# Side chains at an antibody interface with a DUF4258 protein

The target, a bacterial DUF4258 domain-containing protein: MKVTRYFEATRQRPDRSAIQDEWIQRVVRHPTAEVVQSDGRIRRWAPIVEAEGRYLRVVLLDDGETVHNAFFDRGFTP

The starting antibody Fv: VH: QITLKESGPTLVKPTQTLTLTCTVSGFSLRIYNVNWIRQPPGKALEWLGVIKRNGKKDYNAAFMSRLTITKDNSKNQVVLTMNNMDPVDTATYYCARSQSFMGGVEFTYWGQGTLVTVSS VL: DIQMTQSPSSLSASVGDRVTITCKASQDIKKWLAWYQQKPGKAPKLLIYDAKYRYTGVPDRFSGSGYGTDFTFTISSLQPEDIATYFCQQGYSSSATFGQGTKLEIK

In silico complex, binder last:
């Protein structure tokens, strides 16, 4: 999984350290929602069954491959 | 909303070349892959090939000698060209979206399909 | 090519029945198996991916399990709208292959 240095640094936060790479990969492969930002970055969301159905938000760079950010997005409504 | 739609001729004579166009909406061909998959009447689905977001292609070995897939990202179009059609190529042809991000491949969105009949 | 063998080829069941369909791969495909529903005259619809996860909007009566070569698809309580052909697809190799399908009918 290709990641940014920002992702590596922020994944150590207590609220993000439990997020599994497999969950990120599933969100990227099968998002229930997607938004392309004006800078070309891509936001994707999907519920994570192992995490009580909470929505995980993943941000990709404009290459569609490099993960920049991932966290549970309490503000997302499907 | 995400849609794919196949268009092209529904009747082709043996030896002729089939050209089908898949027009996509609601997603970018720069981000997602598009596949061609066919289903002969009463038979299993057959994967024909894919054109990837980066323009690279993979073809089913059984068809690669007569199969070409191209795309135009700005027109949201993917084109299948299949040479030397035979009556056994009669099938419903689908285009379907996938992506090549780590792990397995499955087809989340499909066009409605178009039946192509090959007969004299 | 990775061959996908489904059983049974056809199945007749009553509303409320538990239905089980199996799929066997000719080689190890790990978890990379999908299940589809296809109604007559319609495109396939993805139900299950990665052997066990329901795709968005898929009712919870549909489930899947398996790893490696042996996979199972289950409908826990058959509904009238579940009349369709069901088939598996391996996504392990770049050249996807499909099972021949199981035609499900309501008696």
């Amino acid at each position: 999984m290709k990641v940014t240095r920002y992702f590596e640094a922020t994944r150590q936060r207590p609220d993000r350290s439990a997020i599994q790479d497999e969950w990120i990969q599933r969100v990227v492969r099968h998002p229930t929602a997607e938004v392309v930002q004006s800078d070309g970055r891509i936001r994707r969301w999907a519920p994570i069954v192992e995490a009580e159905g909470r929505y995980l938000r993943v941000v990709l760079l404009d290459d569609g491959e490099t993960v920049h950010n991932a966290f549970f997005d309490r503000g997302f409504t499907p | 909303q995400i849609t794919l739609k196949e268009s092209g001729p529904t009747l082709v004579k043996p030896t002729q070349t089939l050209t089908l166009t898949c027009t996509v909406s609601g997603f970018s061909l720069r981000i997602y892959n598009v596949n061609w998959i066919r289903q002969p009447p009463g038979k299993a689905l057959e994967w024909l090939g894919v054109i990837k977001r980066n323009g690279k292609k993979d073809y089913n070995a059984a068809f690669m000698s007569r199969l070409t897939i191209t795309k135009d990202n700005s027109k949201n179009q993917v084109v299948l060209t299949m040479n030397n059609m035979d009556p056994v190529d009669t099938a419903t042809y689908y285009c379907a979206r996938s992506q090549s991000f780590m792990g397995g491949v499955e087809f989340t969105y499909w066009g409605q399909g178009t039946l192509v009949t090959v007969s004299s | 090519d990775i061959q996908m063998t489904q059983s049974p080829s056809s199945l007749s069941a009553s509303v409320g029945d538990r239905v089980t369909i199996t799929c066997k791969a000719s080689q190890d495909i790990k978890k990379w198996l999908a299940w589809y529903q296809q109604k007559p005259g319609k495109a396939p619809k993805l139900l299950i991916y990665d052997a066990k996860y329901r795709y968005t909007g898929v009712p919870d009566r549909f489930s899947g399990s398996g790893y490696g070569t042996d996979f199972t698809f289950t409908i826990s309580s058959l509904q009238p709208e579940d009349i369709a052909t069901y088939f598996c697809q391996q996504g392990y190799s770049s050249s996807a292959t499909f099972g021949q399908g199981t035609k499900l009918e309501i008696k």

The site centred on a target helix bearing Glu22, Gln25, Arg26, Val28 and Arg29, followed by His30. Strand residues such as Glu34 and Arg44 and an acidic loop, Asp62 to Glu65, flanked it. Target residues carry no prefix, while H: and L: mark the binder's heavy and light chains, each numbered sequentially. All structures and outcomes were computed, and none was confirmed by experiment.

## The rim and the central helix

Round 1 put arginine in place of H:Tyr32 and valine in place of L:Tyr53. The former tyrosine had hydrogen-bonded to Glu34 and Arg44; the latter had bonded to Glu50 and rested against Arg26 and Val49. Following these changes, the binder was predicted to bind less tightly than the start, which remained the running best. It could not be placed reliably, and either change may have been responsible.

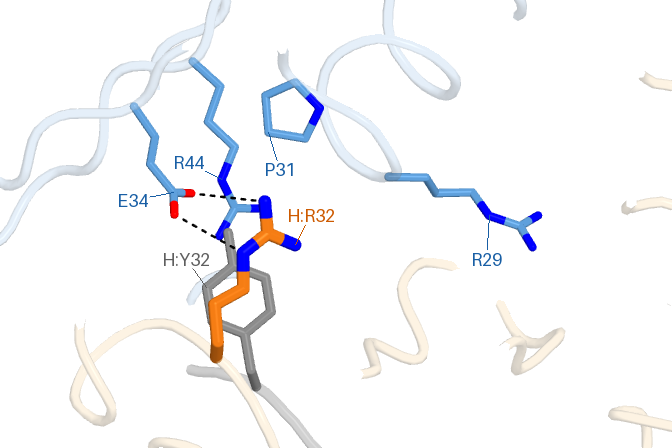
Arginine (orange) in place of H:Tyr32 (gray), with target Arg29, Pro31, Glu34 and Arg44 in blue. These views use one predicted model apiece and draw its polar contacts as dashes; a bond that most other predictions lack is treated as absent in the text.

Round 2 put isoleucine in place of L:Tyr49, a framework residue lying against Arg26 and His30. This variant was computed to be much the weaker binder. Its position was uncertain, but a short, branched side chain probably could not cover the same surface as the ring.

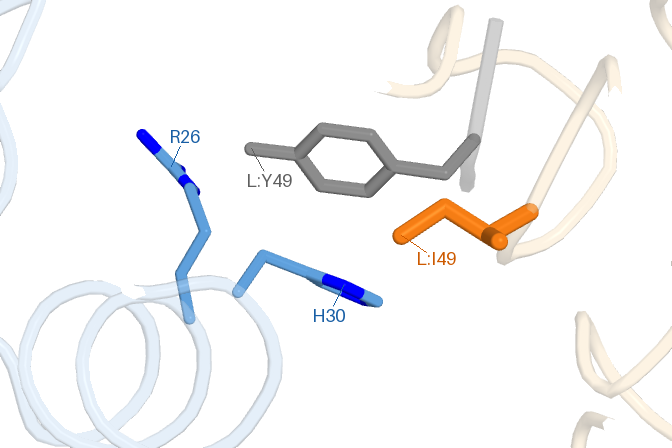
Isoleucine in place of L:Tyr49, with Arg26 and His30.

Round 3 combined valine in place of H:Gly104 with tyrosine in place of H:Glu106. The glycine backbone had hydrogen-bonded to Arg29, while the glutamate had salt-bridged Arg29 and bonded to His30. According to the prediction, the pair made the binder far worse at holding the target. No dependable complex emerged; losing the charge pair was one plausible cause.

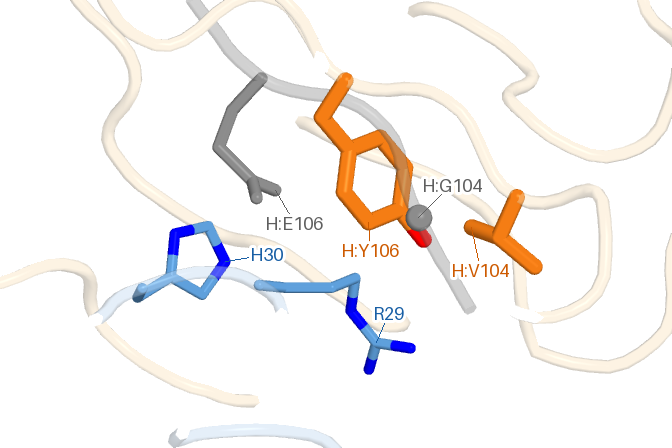
Valine in place of H:Gly104 and tyrosine in place of H:Glu106, with Arg29 and His30.

Round 4 tried arginine in place of L:Tyr53, the partner of Arg26, Val49 and Glu50. Predicted binding loosened, and the geometry was unresolved. A positive charge may have been unwelcome beside Arg26, although loss of the ring would also account for round 1.

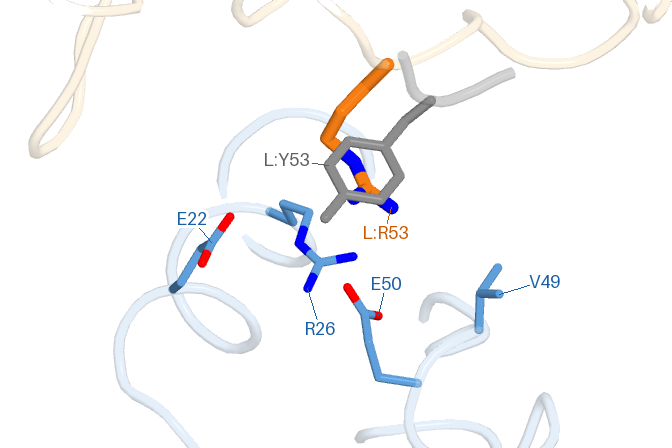
Arginine in place of L:Tyr53, with Glu22, Arg26, Val49 and Glu50.

Round 5 put lysine in place of H:Gln99 and leucine in place of H:Phe101. The glutamine had hydrogen-bonded to Arg44 and the backbone of Val28 and Arg29; the ring had covered Gln25, Val28, Arg29 and Glu65. The variant was modelled as a far weaker binder, without a trustworthy placement. Lysine may have been repelled by the target's arginines, though its effect was not isolated.

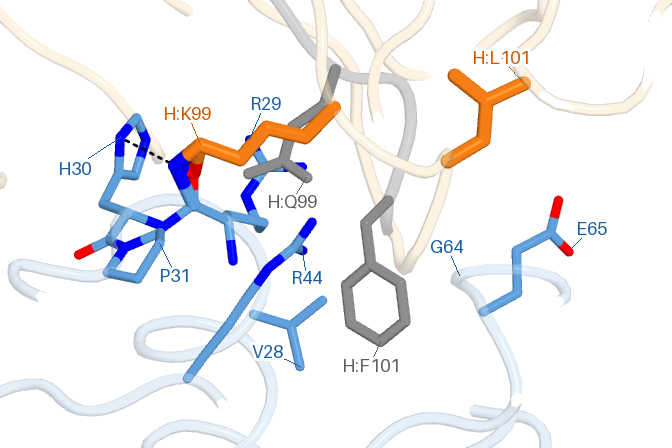
Lysine in place of H:Gln99 and leucine in place of H:Phe101, with Val28, Arg29, Arg44 and Glu65.

## The His30 edge and the third heavy-chain loop

Round 6 put threonine in place of L:Tyr55, which had grazed His30. The prediction made the binder better at holding the target, and it became the running best. Threonine had no lasting target contact, so the contacts did not explain the gain.

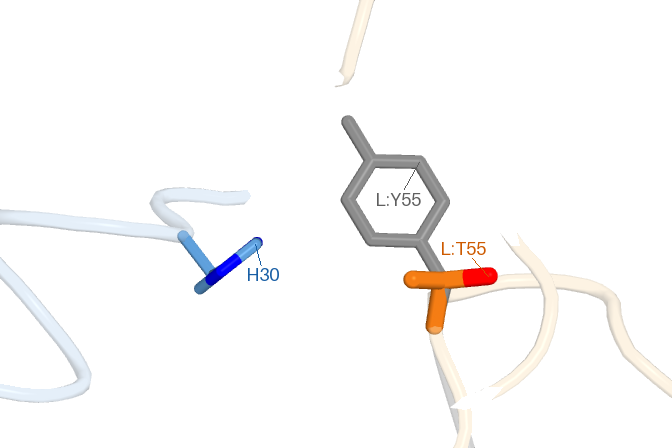
Threonine in place of L:Tyr55, with His30.

Round 7 tried glutamine in place of H:Met102, which lay against Met1 and Gln25. The binder was expected to bind about as tightly as the running best, and methionine stayed. Glutamine only brushed Met1, Lys2 and Arg29, suggesting that close packing here mattered little.

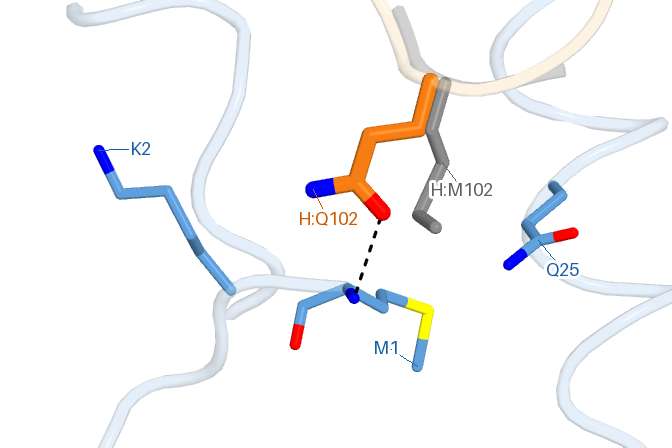
Glutamine in place of H:Met102, with Met1, Lys2 and Gln25.

Round 8 put glutamine in place of H:Phe101, the ring spanning the helix and Glu65. The variant was computed to be neither stronger nor weaker, and phenylalanine stayed. Glutamine hydrogen-bonded to the Gly64 backbone while H:Met102 settled against Val28, perhaps compensating for the ring.

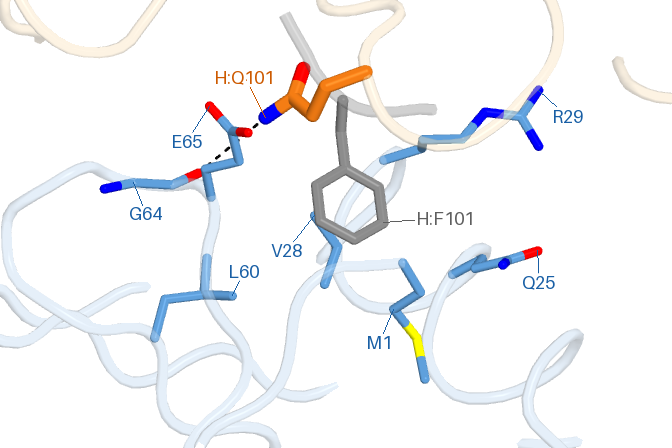
Glutamine in place of H:Phe101, with Gln25, Val28, Arg29, Gly64 and Glu65.

Round 9 put valine in place of H:Gln99, the hydrogen-bonding partner of Val28, Arg29 and Arg44. According to the prediction, the binder held the target far better, and it became the running best. Valine rested against Arg29, H:Tyr32 packed against Arg44, and H:Ile31 shifted from Ile42 to Val36. H:Arg53 traded its Glu65 salt bridge for a bond to the Asp62 backbone. A compact nonpolar residue may have seated the loops better and avoided the cost of stripping water from a polar group.

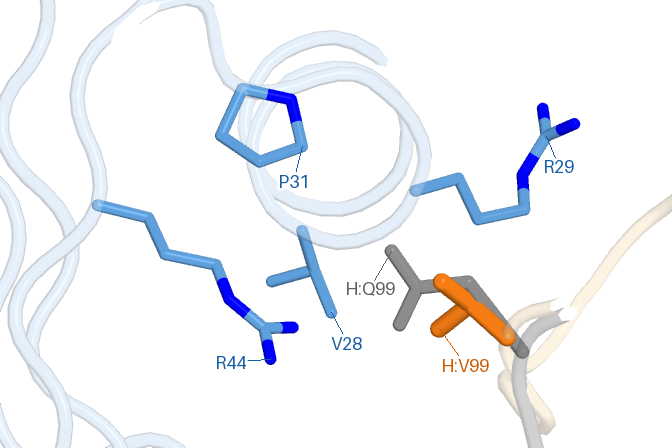
Valine in place of H:Gln99, with Val28, Arg29, Pro31 and Arg44.

Round 10 combined valine in place of H:Gly104, whose backbone bonded to Arg29, with arginine in place of L:Thr55, which had no regular partner. Following these changes, predicted binding tightened, and both entered the running best. The new valine lay against Arg29 and the arginine skimmed His30, while H:Val99 lost its packing with Arg29 and H:Tyr32 with Arg44. Neither change could be credited alone, but tolerance of valine here pointed to H:Tyr106 as the likelier problem in round 3.

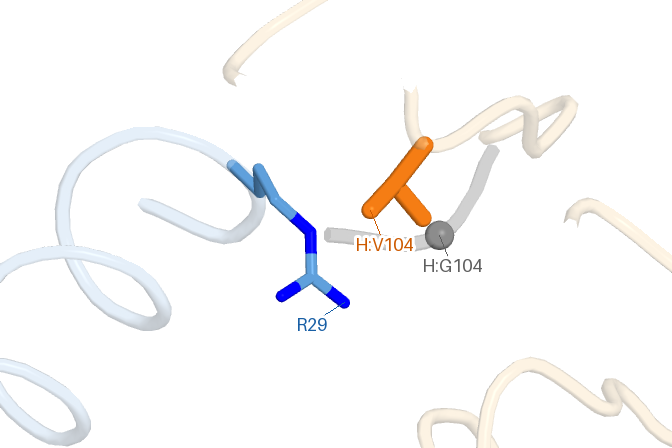
Valine in place of H:Gly104, with Arg29.

Round 11 put glutamate in place of H:Phe101 and lysine in place of H:Val104, both previously against Arg29. The variant was modelled as much the weaker binder. Glutamate left the helix to lie against Gly64 and Glu65, and lysine scarcely reached Arg29. Each faced a like charge, so repulsion was a plausible cause.

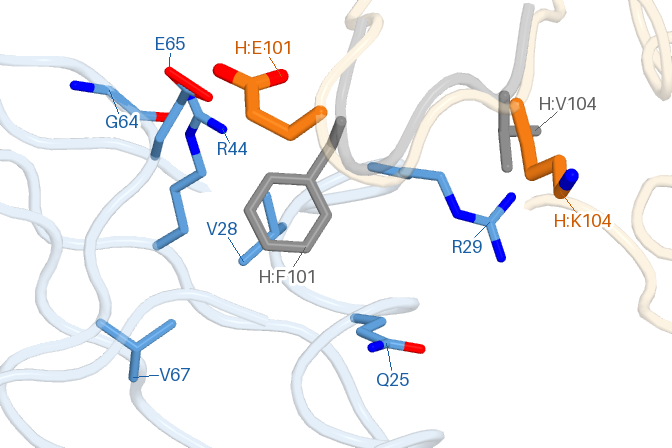
Glutamate in place of H:Phe101 and lysine in place of H:Val104, with Arg29, Gly64 and Glu65.

Round 12 tried tryptophan in place of H:Glu106, the partner of Arg29 and His30. The change made the predicted hold far worse and left no credible binding arrangement. As in round 3, a bulky neutral ring apparently could not stand in for the carboxylate.

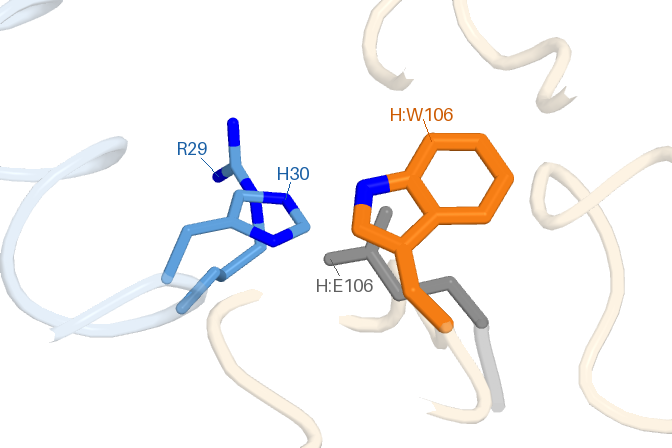
Tryptophan in place of H:Glu106, with Arg29 and His30.

## Around Arg29, the acidic loop and the periphery

Round 13 put tryptophan in place of H:Tyr32, which bonded to Glu34, and threonine in place of L:Asp50, which salt-bridged Arg29 near the like-charged Glu22. This binder was expected to bind less tightly. Tryptophan kept the Glu34 bond and reached Pro31 and Arg44, while threonine hydrogen-bonded to Arg29. L:Tyr53 lost its Val49 contact and Glu50 bond. These losses and the missing salt bridge may have outweighed the added packing.

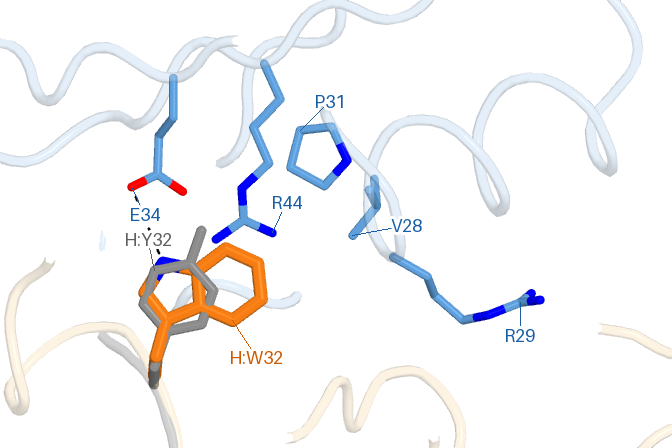
Tryptophan in place of H:Tyr32, with Pro31, Glu34 and Arg44.

Round 14 combined tyrosine in place of H:Arg53, which bonded to the Asp62 and Asp63 backbone, with tryptophan in place of L:Asp50, the partner of Arg29. The variant was computed to be far weaker and could not be positioned with confidence. Both changes exchanged a complementary charge for a bulky ring, and either might have been costly.

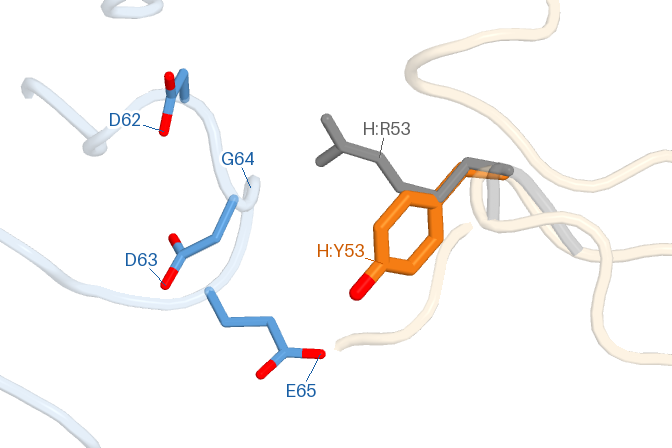
Tyrosine in place of H:Arg53, overlaid on the earlier design's pose, with Asp62 through Glu65.

Round 15 put asparagine in place of L:Lys30 and lysine in place of L:Tyr92, neither of which had consistently touched the target. The predicted hold was essentially no better or worse, and neither change was kept. The new residues also stayed clear, which probably explained the indifference.

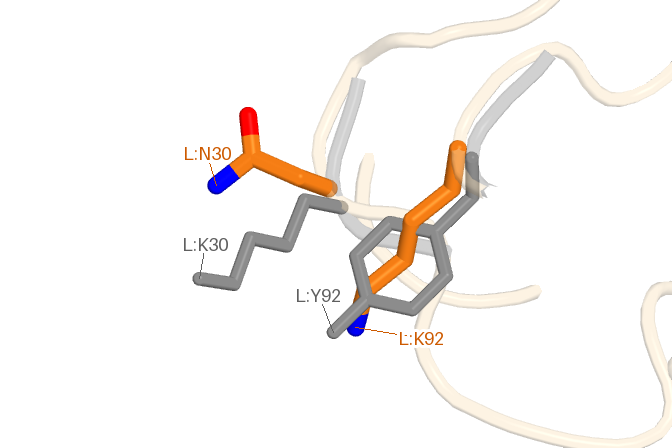
Asparagine in place of L:Lys30 and lysine in place of L:Tyr92, with no target residue near enough to draw.

Round 16 tried aspartate in place of H:Thr108, which lightly touched Arg29 and His30. The binder was predicted to bind about as tightly as the running best, and threonine stayed. Aspartate found no stable target partner, so its charge presumably added little.

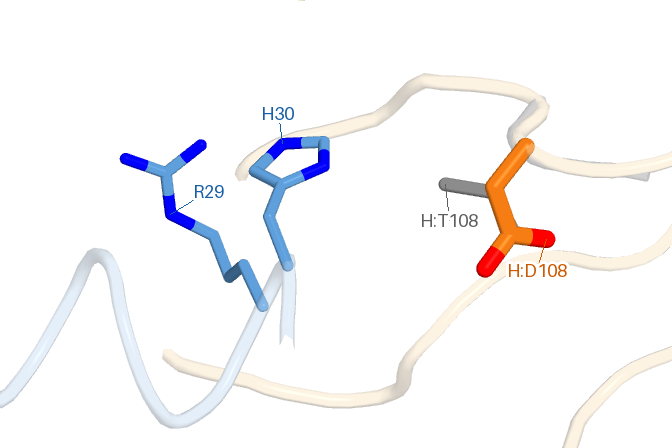
Aspartate in place of H:Thr108, with Arg29 and His30.

Round 17 put histidine in place of H:Arg53, on the acidic loop's backbone, and asparagine in place of H:Phe101, on the helix and Glu65. The variant was modelled as much the weaker binder. Histidine bonded to Glu65 and the Asp63 backbone, and asparagine retained only Glu65. Because round 8 had tolerated loss of the ring, losing arginine's reach and charge may have mattered, though the changes were not separated.

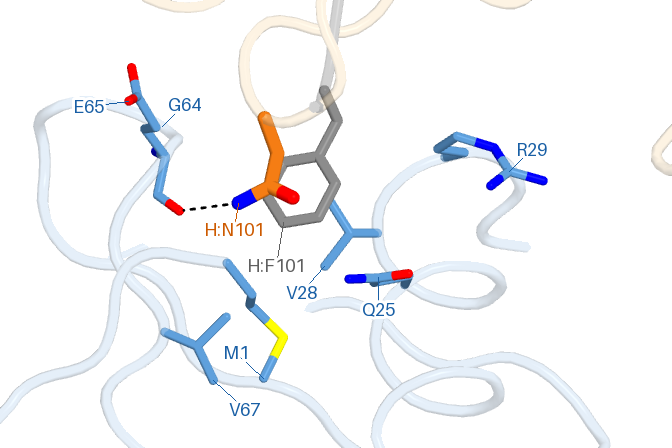
Asparagine in place of H:Phe101, with Gln25, Val28, Arg29 and Glu65.

Round 18 put serine in place of L:Asp50, the acid paired with Arg29. According to the prediction, this made the binder far worse at holding the target. Serine hydrogen-bonded to Arg29, and L:Tyr53 lost Val49. As with threonine, a neutral hydroxyl seemed a poor substitute for the salt bridge, despite removing a like charge near Glu22.

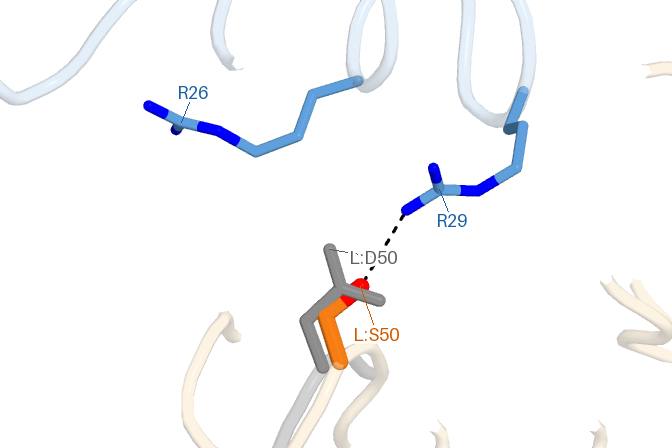
Serine in place of L:Asp50, with Arg26 and Arg29.

## The whole interface

The best design came from round 10 and was predicted to bind far better than the start. It carried valine in place of both H:Gln99 and H:Gly104, and arginine in place of L:Tyr55.

Its sequence: VH: QITLKESGPTLVKPTQTLTLTCTVSGFSLRIYNVNWIRQPPGKALEWLGVIKRNGKKDYNAAFMSRLTITKDNSKNQVVLTMNNMDPVDTATYYCARSVSFMGVVEFTYWGQGTLVTVSS VL: DIQMTQSPSSLSASVGDRVTITCKASQDIKKWLAWYQQKPGKAPKLLIYDAKYRRTGVPDRFSGSGYGTDFTFTISSLQPEDIATYFCQQGYSSSATFGQGTKLEIK

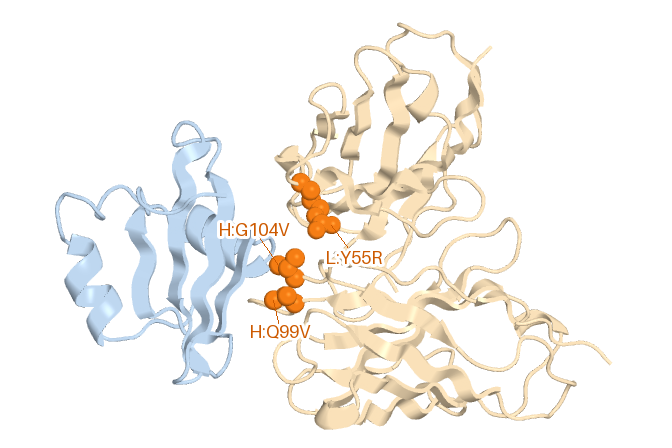
The final complex, with the target pale blue, the binder pale orange and side chains differing from the start as orange spheres.

The predictions favored surrounding Arg29 with acids at H:106 and L:50 and a compact nonpolar residue at H:99. They preferred tyrosines at L:49 and L:53, over Arg26 and its neighbors, but threonine to tyrosine at L:55. Valine at H:104 and arginine at L:55 were favored as a pair. Support for H:Tyr32 at Glu34 and H:Arg53 at the acidic loop likewise came only from combined changes.

Glutamine was tolerated at H:101 or H:102, as were the peripheral changes at H:108, L:30 and L:92. The predictions argued against neutralizing either acidic partner of Arg29, removing the rings over Arg26 or, less certainly, introducing like charges beside the target's arginines or Glu65.